# Tuning a minibinder against a Stentor DUF1279 protein

The starting design was a 63-residue minibinder whose three helices lay against a largely helical site on a DUF1279 domain-containing protein from Stentor coeruleus. All structures and binding effects described here were computed, not measured.

Target sequence: MASLFENWKKHLEEIGIDKNQIIKGTFVFTGIASLYVTSLWGLCYVLSPTRYLVNTIKWNYLTKAYENGMMKAKEAKFLQKMPEQYRGRLTLSFGEMLALKVVLAPVGLPFKVWLTVKIMQVTNQR

Starting binder: SPEEAEELYAYGNEDAYFIYLLIEIVRDEIEEDPDDEEAYEILRILESIYRFLVDLYNFIFDN

Modelled complex:
């Protein structure tokens, strides 16, 4: 809970994030996060992995995330504006992406942060 | 607040959670050196990004 926030804050401070690099790091992170979400949505569009996992693993947390994600996707106004022939698939895959994103967050966020740091290290070592 | 950040994470807005962590780090630096004008500009930019992510999430979920 609150201990997770303090642990992450300490880890970021221990990395020695320079004030002058925070803005660049934030833009790098935002780009990575955008690619992560887009890739996950594309994966869900092609393979429907979340539906498969819900039916196979029978994990209650995943099932609730799936149901919640589908409910939210059906309420999303931007999806309602999509061409009718794609709207159904796009809505289902968006809901699957939301569910998978929530379930994967304990791994996904550390991965995005790690990748951000690596990119910052490479781009700062010219 | 730390409680609000934990709620963002739990609701699937972990990206906003991360930006909030950065905001808190910059706020702590400002407390140690209140005359650092560059830090205030950095804070303003981070707060704009944070608000954008929170608003985007709320728009998607109609809350």
């Amino acid at each position: 809970m609150a201990s997770l926030f303090e642990n992450w804050k300490k880890h970021l401070e221990e990395i020695g994030i320079d004030k002058n690099q925070i803005i660049k790091g934030t833009f790098v992170f935002t780009g990575i996060a955008s690619l992560y979400v887009t890739s996950l949505w594309g994966l869900c569009y092609v393979l429907s992995p979340t539906r498969y996992l819900v039916n196979t693993i029978k994990w209650n947390y995943l099932t609730k995330a799936y149901e919640n994600g589908m409910m939210k996707a059906k309420e999303a106004k931007f999806l309602q504006k999509m061409p009718e022939q794609y709207r159904g698939r796009l809505t289902l895959s968006f809901g699957e992406m939301l569910a998978l994103k929530v379930v994967l967050a304990p791994v996904g966020l550390p991965f995005k942060v790690w990748l951000t740091v690596k990119i910052m290290q490479v781009t700062n070592q010219r | 607040s730390p409680e609000e950040a934990e709620e963002l994470y739990a609701y699937g807005n972990e990206d906003a959670y991360f930006i909030y962590l950065l905001i808190e780090i910059v706020r702590d630096e400002i407390e140690e050196d209140p005359d650092d004008e560059e830090a205030y500009e950095i804070l303003r930019i981070l707060e704009s990004i944070y608000r954008f992510l929170v608003d985007l999430y709320n728009f998607i979920f109609d809350n």

The binder's first helix rested on the target's N-terminal region. Its second ran across target Phe5, Trp8, Leu12, Phe29 and Leu109, pairing acidic side chains with nearby lysines. Its third reached from target Ile23 and Thr26 to target Phe78 and Phe94.

Each mutant was made from, and compared with, the best design so far, called the parent. Residues belong to the binder unless identified as the target's.

## 1. E14N, L22F and I42R

Combining E14N, L22F and I42R decreased predicted affinity. In the parent, Glu14 formed salt bridges with target Lys101 and Lys112, Leu22 lay at the margin of the interface, and Ile42 rested against target Lys19 and Ile23. The mutant could not be placed reliably on the target. Losing two salt bridges is a plausible cause, but the three effects could not be separated.

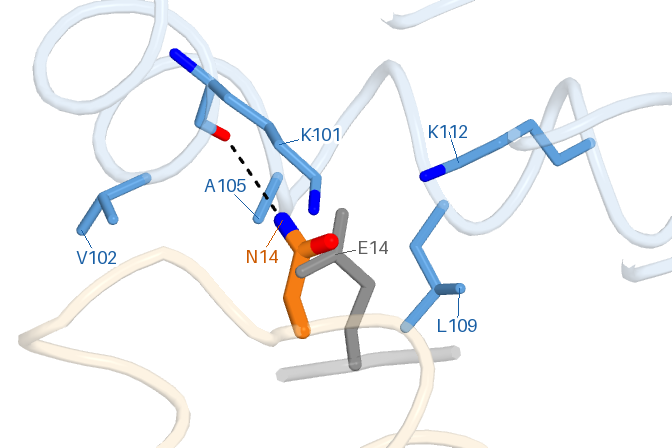
E14N near target Lys101, Leu109 and Lys112, with the old side chain in gray, the new one in orange and target residues in blue. Dashes in these pictures mark polar contacts in a single prediction; the description keeps to bonds found in a majority of the models.

## 2. L22S

With L22S alone, predicted affinity decreased. Leu22, in helix 2, had only grazed target Leu12, Ile17 and Thr26, yet the serine mutant had no dependable bound structure. Such light contacts hardly explain the loss, though leucine may have supported the binder's own fold.

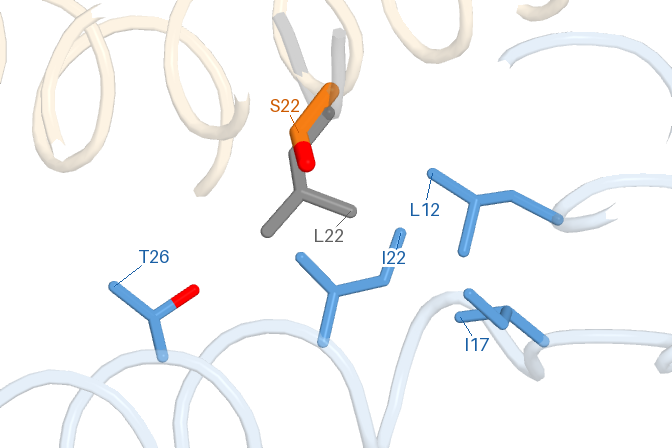
L22S laid onto the parent's pose, beside target Leu12, Ile17, Ile22 and Thr26.

## 3. Y20F, E24F and L46N

The mutant carrying Y20F, E24F and L46N decreased in predicted affinity. Tyr20 and Glu24 had both touched target Phe5, while Leu46 in helix 3 met target Ile22 and Thr26. The new binding arrangement was uncertain. Polar asparagine may be a poor replacement for an interface leucine, although either phenylalanine could also have contributed.

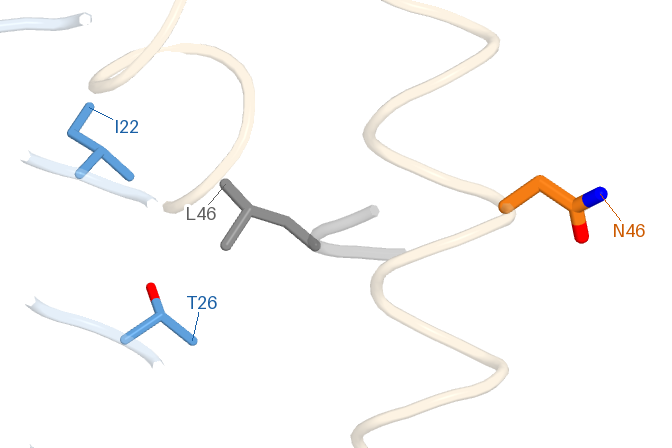
L46N superimposed on the parent's pose, with target Ile22 and Thr26.

## 4. E29D and I45T

E29D with I45T left predicted affinity about the same, so neither was kept. Glu29 had brushed target Ile17 and Lys19, whereas the shorter aspartate made no lasting contact. Thr45 preserved isoleucine's contact with target Ile23. Elsewhere, Tyr17 lost touch with target Leu109, at no evident net cost.

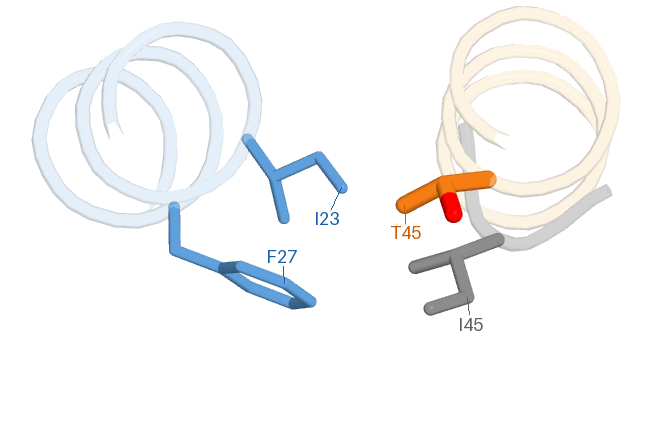
I45T beside target Ile23 and Phe27.

## 5. L21V and E38V

After L21V and E38V, predicted affinity was essentially unchanged, and the parent stayed. Val21 in helix 2 still met target Phe5, Trp8 and Lys9 but, being shorter than leucine, no longer reached target Leu12. Position 38 only skimmed target Asn20 with either side chain. Tyr17 again lost its contact with target Leu109.

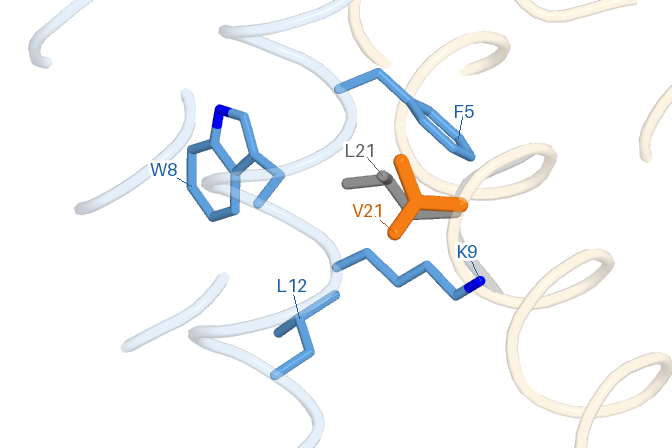
L21V among target Phe5, Trp8, Lys9 and Leu12.

## 6. L21V

On its own, L21V made no appreciable difference to predicted affinity and was not adopted. Valine again gave up target Leu12, while Glu14 gained a contact with target Ala105. In this parent, leucine's extra reach appeared dispensable.

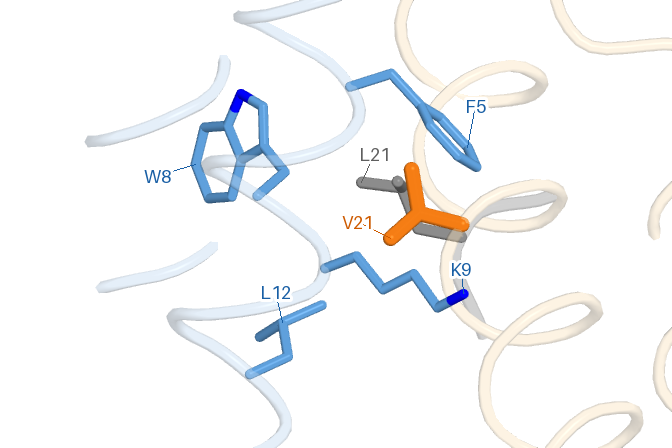
L21V facing target Phe5, Trp8, Lys9 and Leu12.

## 7. E6F, A39Q and L46T

Together, E6F, A39Q and L46T decreased predicted affinity. Glu6 in helix 1 had touched target Met1 and Ala2 and hydrogen-bonded to the backbone of target Phe5, which a phenylalanine side chain cannot do. Ala39 had scarcely reached target Lys19. Leu46, next to target Ile22 and Thr26, was once more replaced by a polar residue. No trustworthy complex emerged to show which change mattered.

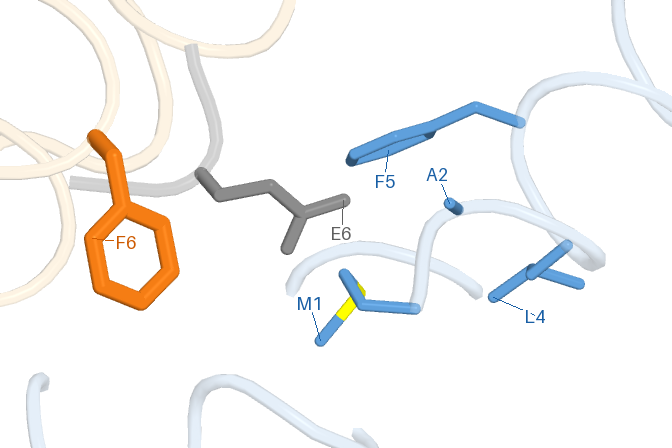
E6F near target Met1, Ala2, Leu4 and Phe5.

## 8. E32A and A39Q

Pairing E32A with A39Q brought a decrease in predicted affinity. Glu32 had no persistent target contact and Ala39 only a faint one with target Lys19, yet the mutant's placement became uncertain. The contacts do not explain this result.

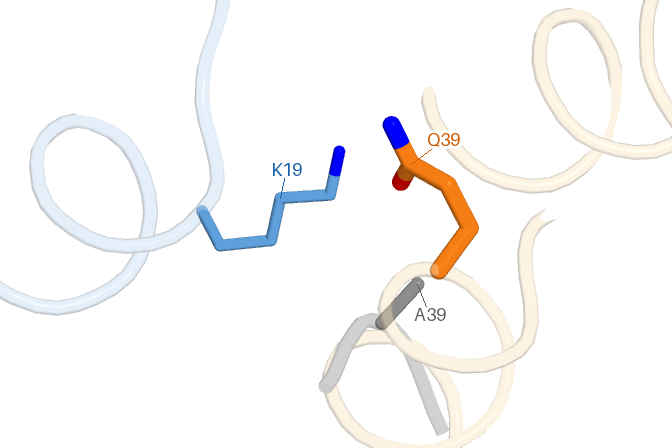
A39Q beside target Lys19.

## 9. I45T

With I45T alone, predicted affinity held steady, and the parent was retained. Threonine lay against target Ile23 as isoleucine had, perhaps because both are beta-branched. New contacts elsewhere, from Glu14 to target Ala105 and from Asn63 to target Lys77, brought no clear benefit.

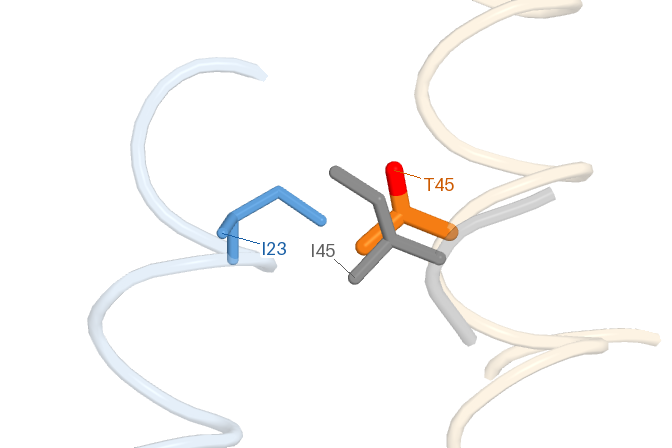
I45T next to target Ile23.

## 10. Y17E

The substitution Y17E decreased predicted affinity. Tyr17 in helix 2 had leaned on target Phe5 and Leu109, and the glutamate mutant found no well-defined position on the target. Replacing an aromatic ring with a carboxylate probably removed nonpolar packing and put a charge where it was poorly solvated.

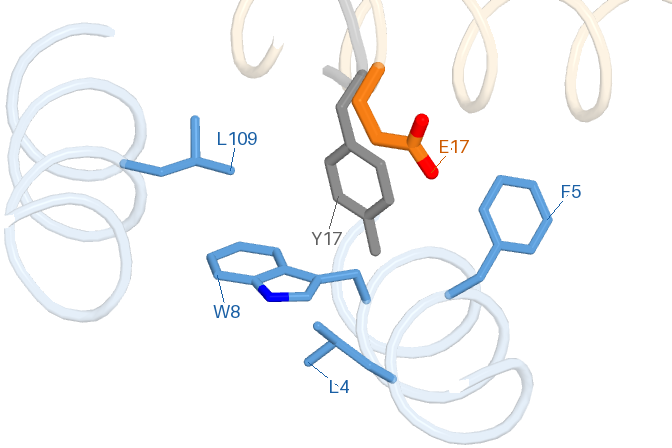
Y17E laid onto the parent's pose, among target Leu4, Phe5, Trp8 and Leu109.

## 11. Y17F and Y20K

Y17F and Y20K together increased predicted affinity greatly, and this mutant became the parent. Phe17 kept tyrosine's contacts with target Phe5 and Leu109 and added target Leu4 and Trp8. Lys20 touched target Phe5, as Tyr20 had. Elsewhere, Glu6 gained hydrogen bonds to target Ser3 and the backbone of target Leu4, and Ile42 reached target Ile22.

A hydrophobic pocket around position 17 would account for both this result and Y17E, with a ring lacking the hydroxyl settling in more easily. However, neither Y17F nor Y20K was tested alone, so the gain belongs to the pair.

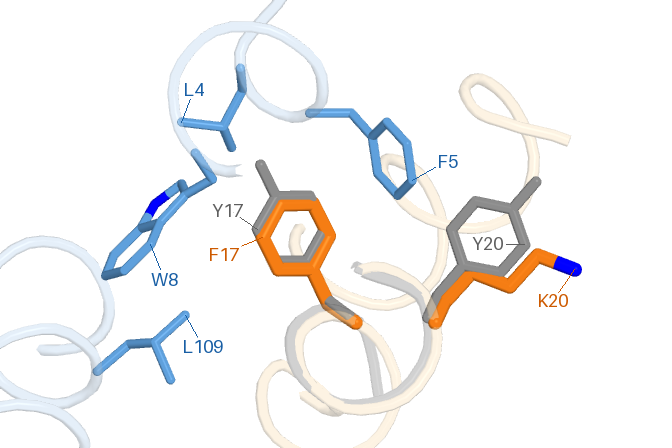
Y17F and Y20K with target Leu4, Phe5, Trp8 and Leu109.

## 12. L21V

Introduced into the new parent, L21V increased predicted affinity and was carried forward. This time valine retained all of leucine's partners: target Phe5, Trp8, Lys9 and Leu12. The nearby Phe17 and Lys20 may have seated helix 2 in a way that suited a smaller side chain. A substitution that is neutral in one background can be worth retesting after its neighbours change.

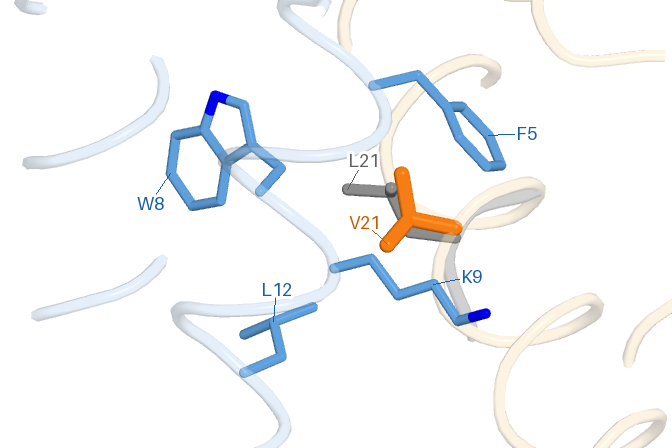
L21V surrounded by target Phe5, Trp8, Lys9 and Leu12.

## 13. I45T

When I45T was made in this background, predicted affinity hardly moved, and Ile45 stayed. Either side chain contacted target Ile23, again suggesting that this position tolerates a smaller, more polar residue without profiting from it.

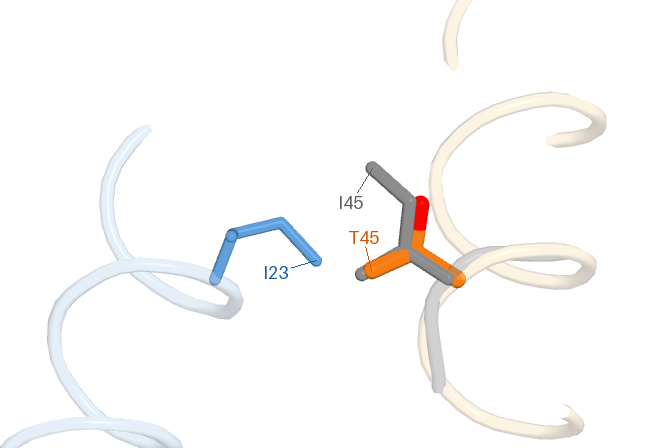
I45T alongside target Ile23.

## 14. K20Y, V21L and I60L

With K20Y, V21L and I60L, predicted affinity decreased sharply. The restored Tyr20 and Leu21 touched the same target residues as Lys20 and Val21. Near the end of helix 3, Leu60 kept isoleucine's contact with target Phe78 but lost target Phe94. Ala5 also parted from target Phe5, and Phe18 from target Leu109. Undoing L21V probably explains some of the drop, while the shares of the other two substitutions are unknown.

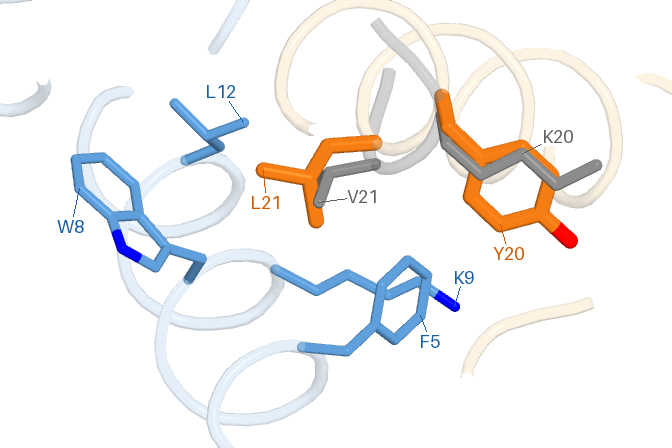
V21L and K20Y near target Phe5, Trp8, Lys9 and Leu12.

## 15. Y11E, A39Q and I49V

The combination of Y11E, A39Q and I49V increased predicted affinity, and all three entered the parent. Glu11 preserved a hydrogen bond to target Lys72, made through the binder's backbone. Gln39 settled against target Lys19, which alanine had only grazed, and Val49 kept isoleucine's contact with target Thr26.

Glutamine's longer reach was the clearest change, but it cannot take sole credit. A39Q was never isolated, and it had also appeared in two mutants with decreased predicted affinity.

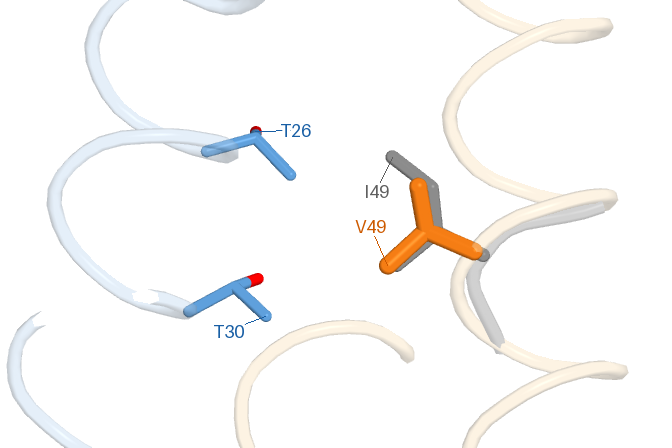
I49V beside target Thr26 and Thr30.

## 16. D28Q, E29K and E38R

D28Q, E29K and E38R decreased predicted affinity and were discarded. Gln28 removed a negative charge near target Glu13 but traded a salt bridge with target Lys9 for a hydrogen bond. Lys29 lost glutamate's salt bridge with target Lys19, and Arg38 lost a faint contact with target Asn20. Making this surface more positive probably suited the facing lysines poorly.

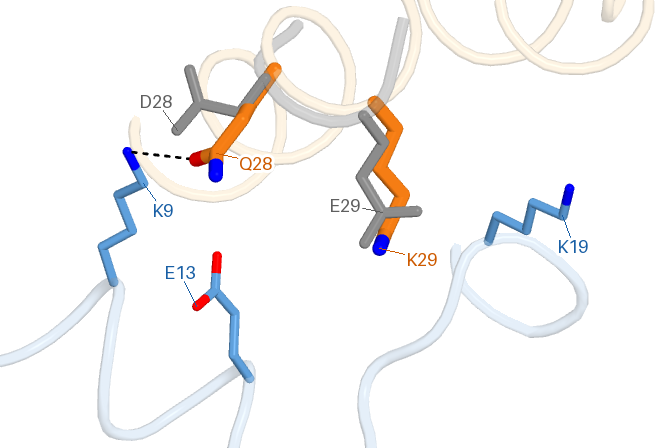
D28Q and E29K with target Lys9, Glu13 and Lys19.

## The final design and what the predictions favor

Mutant 15 was the best design overall, with predicted affinity far above that of the start and a confidently modelled interface. It carried Y11E, Y17F, Y20K, L21V, A39Q and I49V.

Final binder: SPEEAEELYAEGNEDAFFIKVLIEIVRDEIEEDPDDEEQYEILRILESVYRFLVDLYNFIFDN

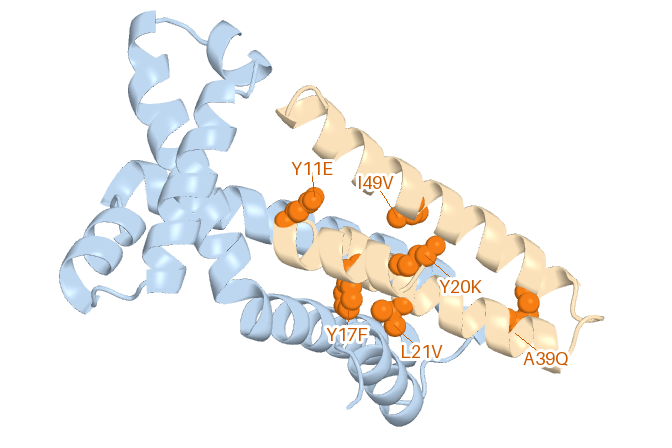
The whole final complex, with the target in pale blue, the binder in pale orange and side chains that differ from the start as orange spheres.

The predictions favor a nonpolar face on helix 2, with Phe17, Phe18, Val21 and Ile25 covering the patch around target Phe5, Trp8, Leu12 and Leu109. Phenylalanine at 17 did well alongside lysine at 20, and valine at 21 helped only once that pair was present. Helix 3 extended the hydrophobic surface through Ile42, Leu46 and Val49 near target Ile22, Ile23 and Thr26, and through Ile60 and Phe61 near target Phe94. Position 45 accepted isoleucine or threonine.

Around this core, the predictions favor acidic side chains: Glu14 and Asp15 facing target Lys101 and Lys112, Asp28 facing target Lys9, Glu29 facing target Lys19, and Glu6 hydrogen-bonding near the target's N-terminus. The clearest choices to avoid are glutamate at 17 and serine at 22. Evidence from combined substitutions also argues, less firmly, against polar residues at 46, leucine at 60 and removal of the acids that pair with the target's lysines.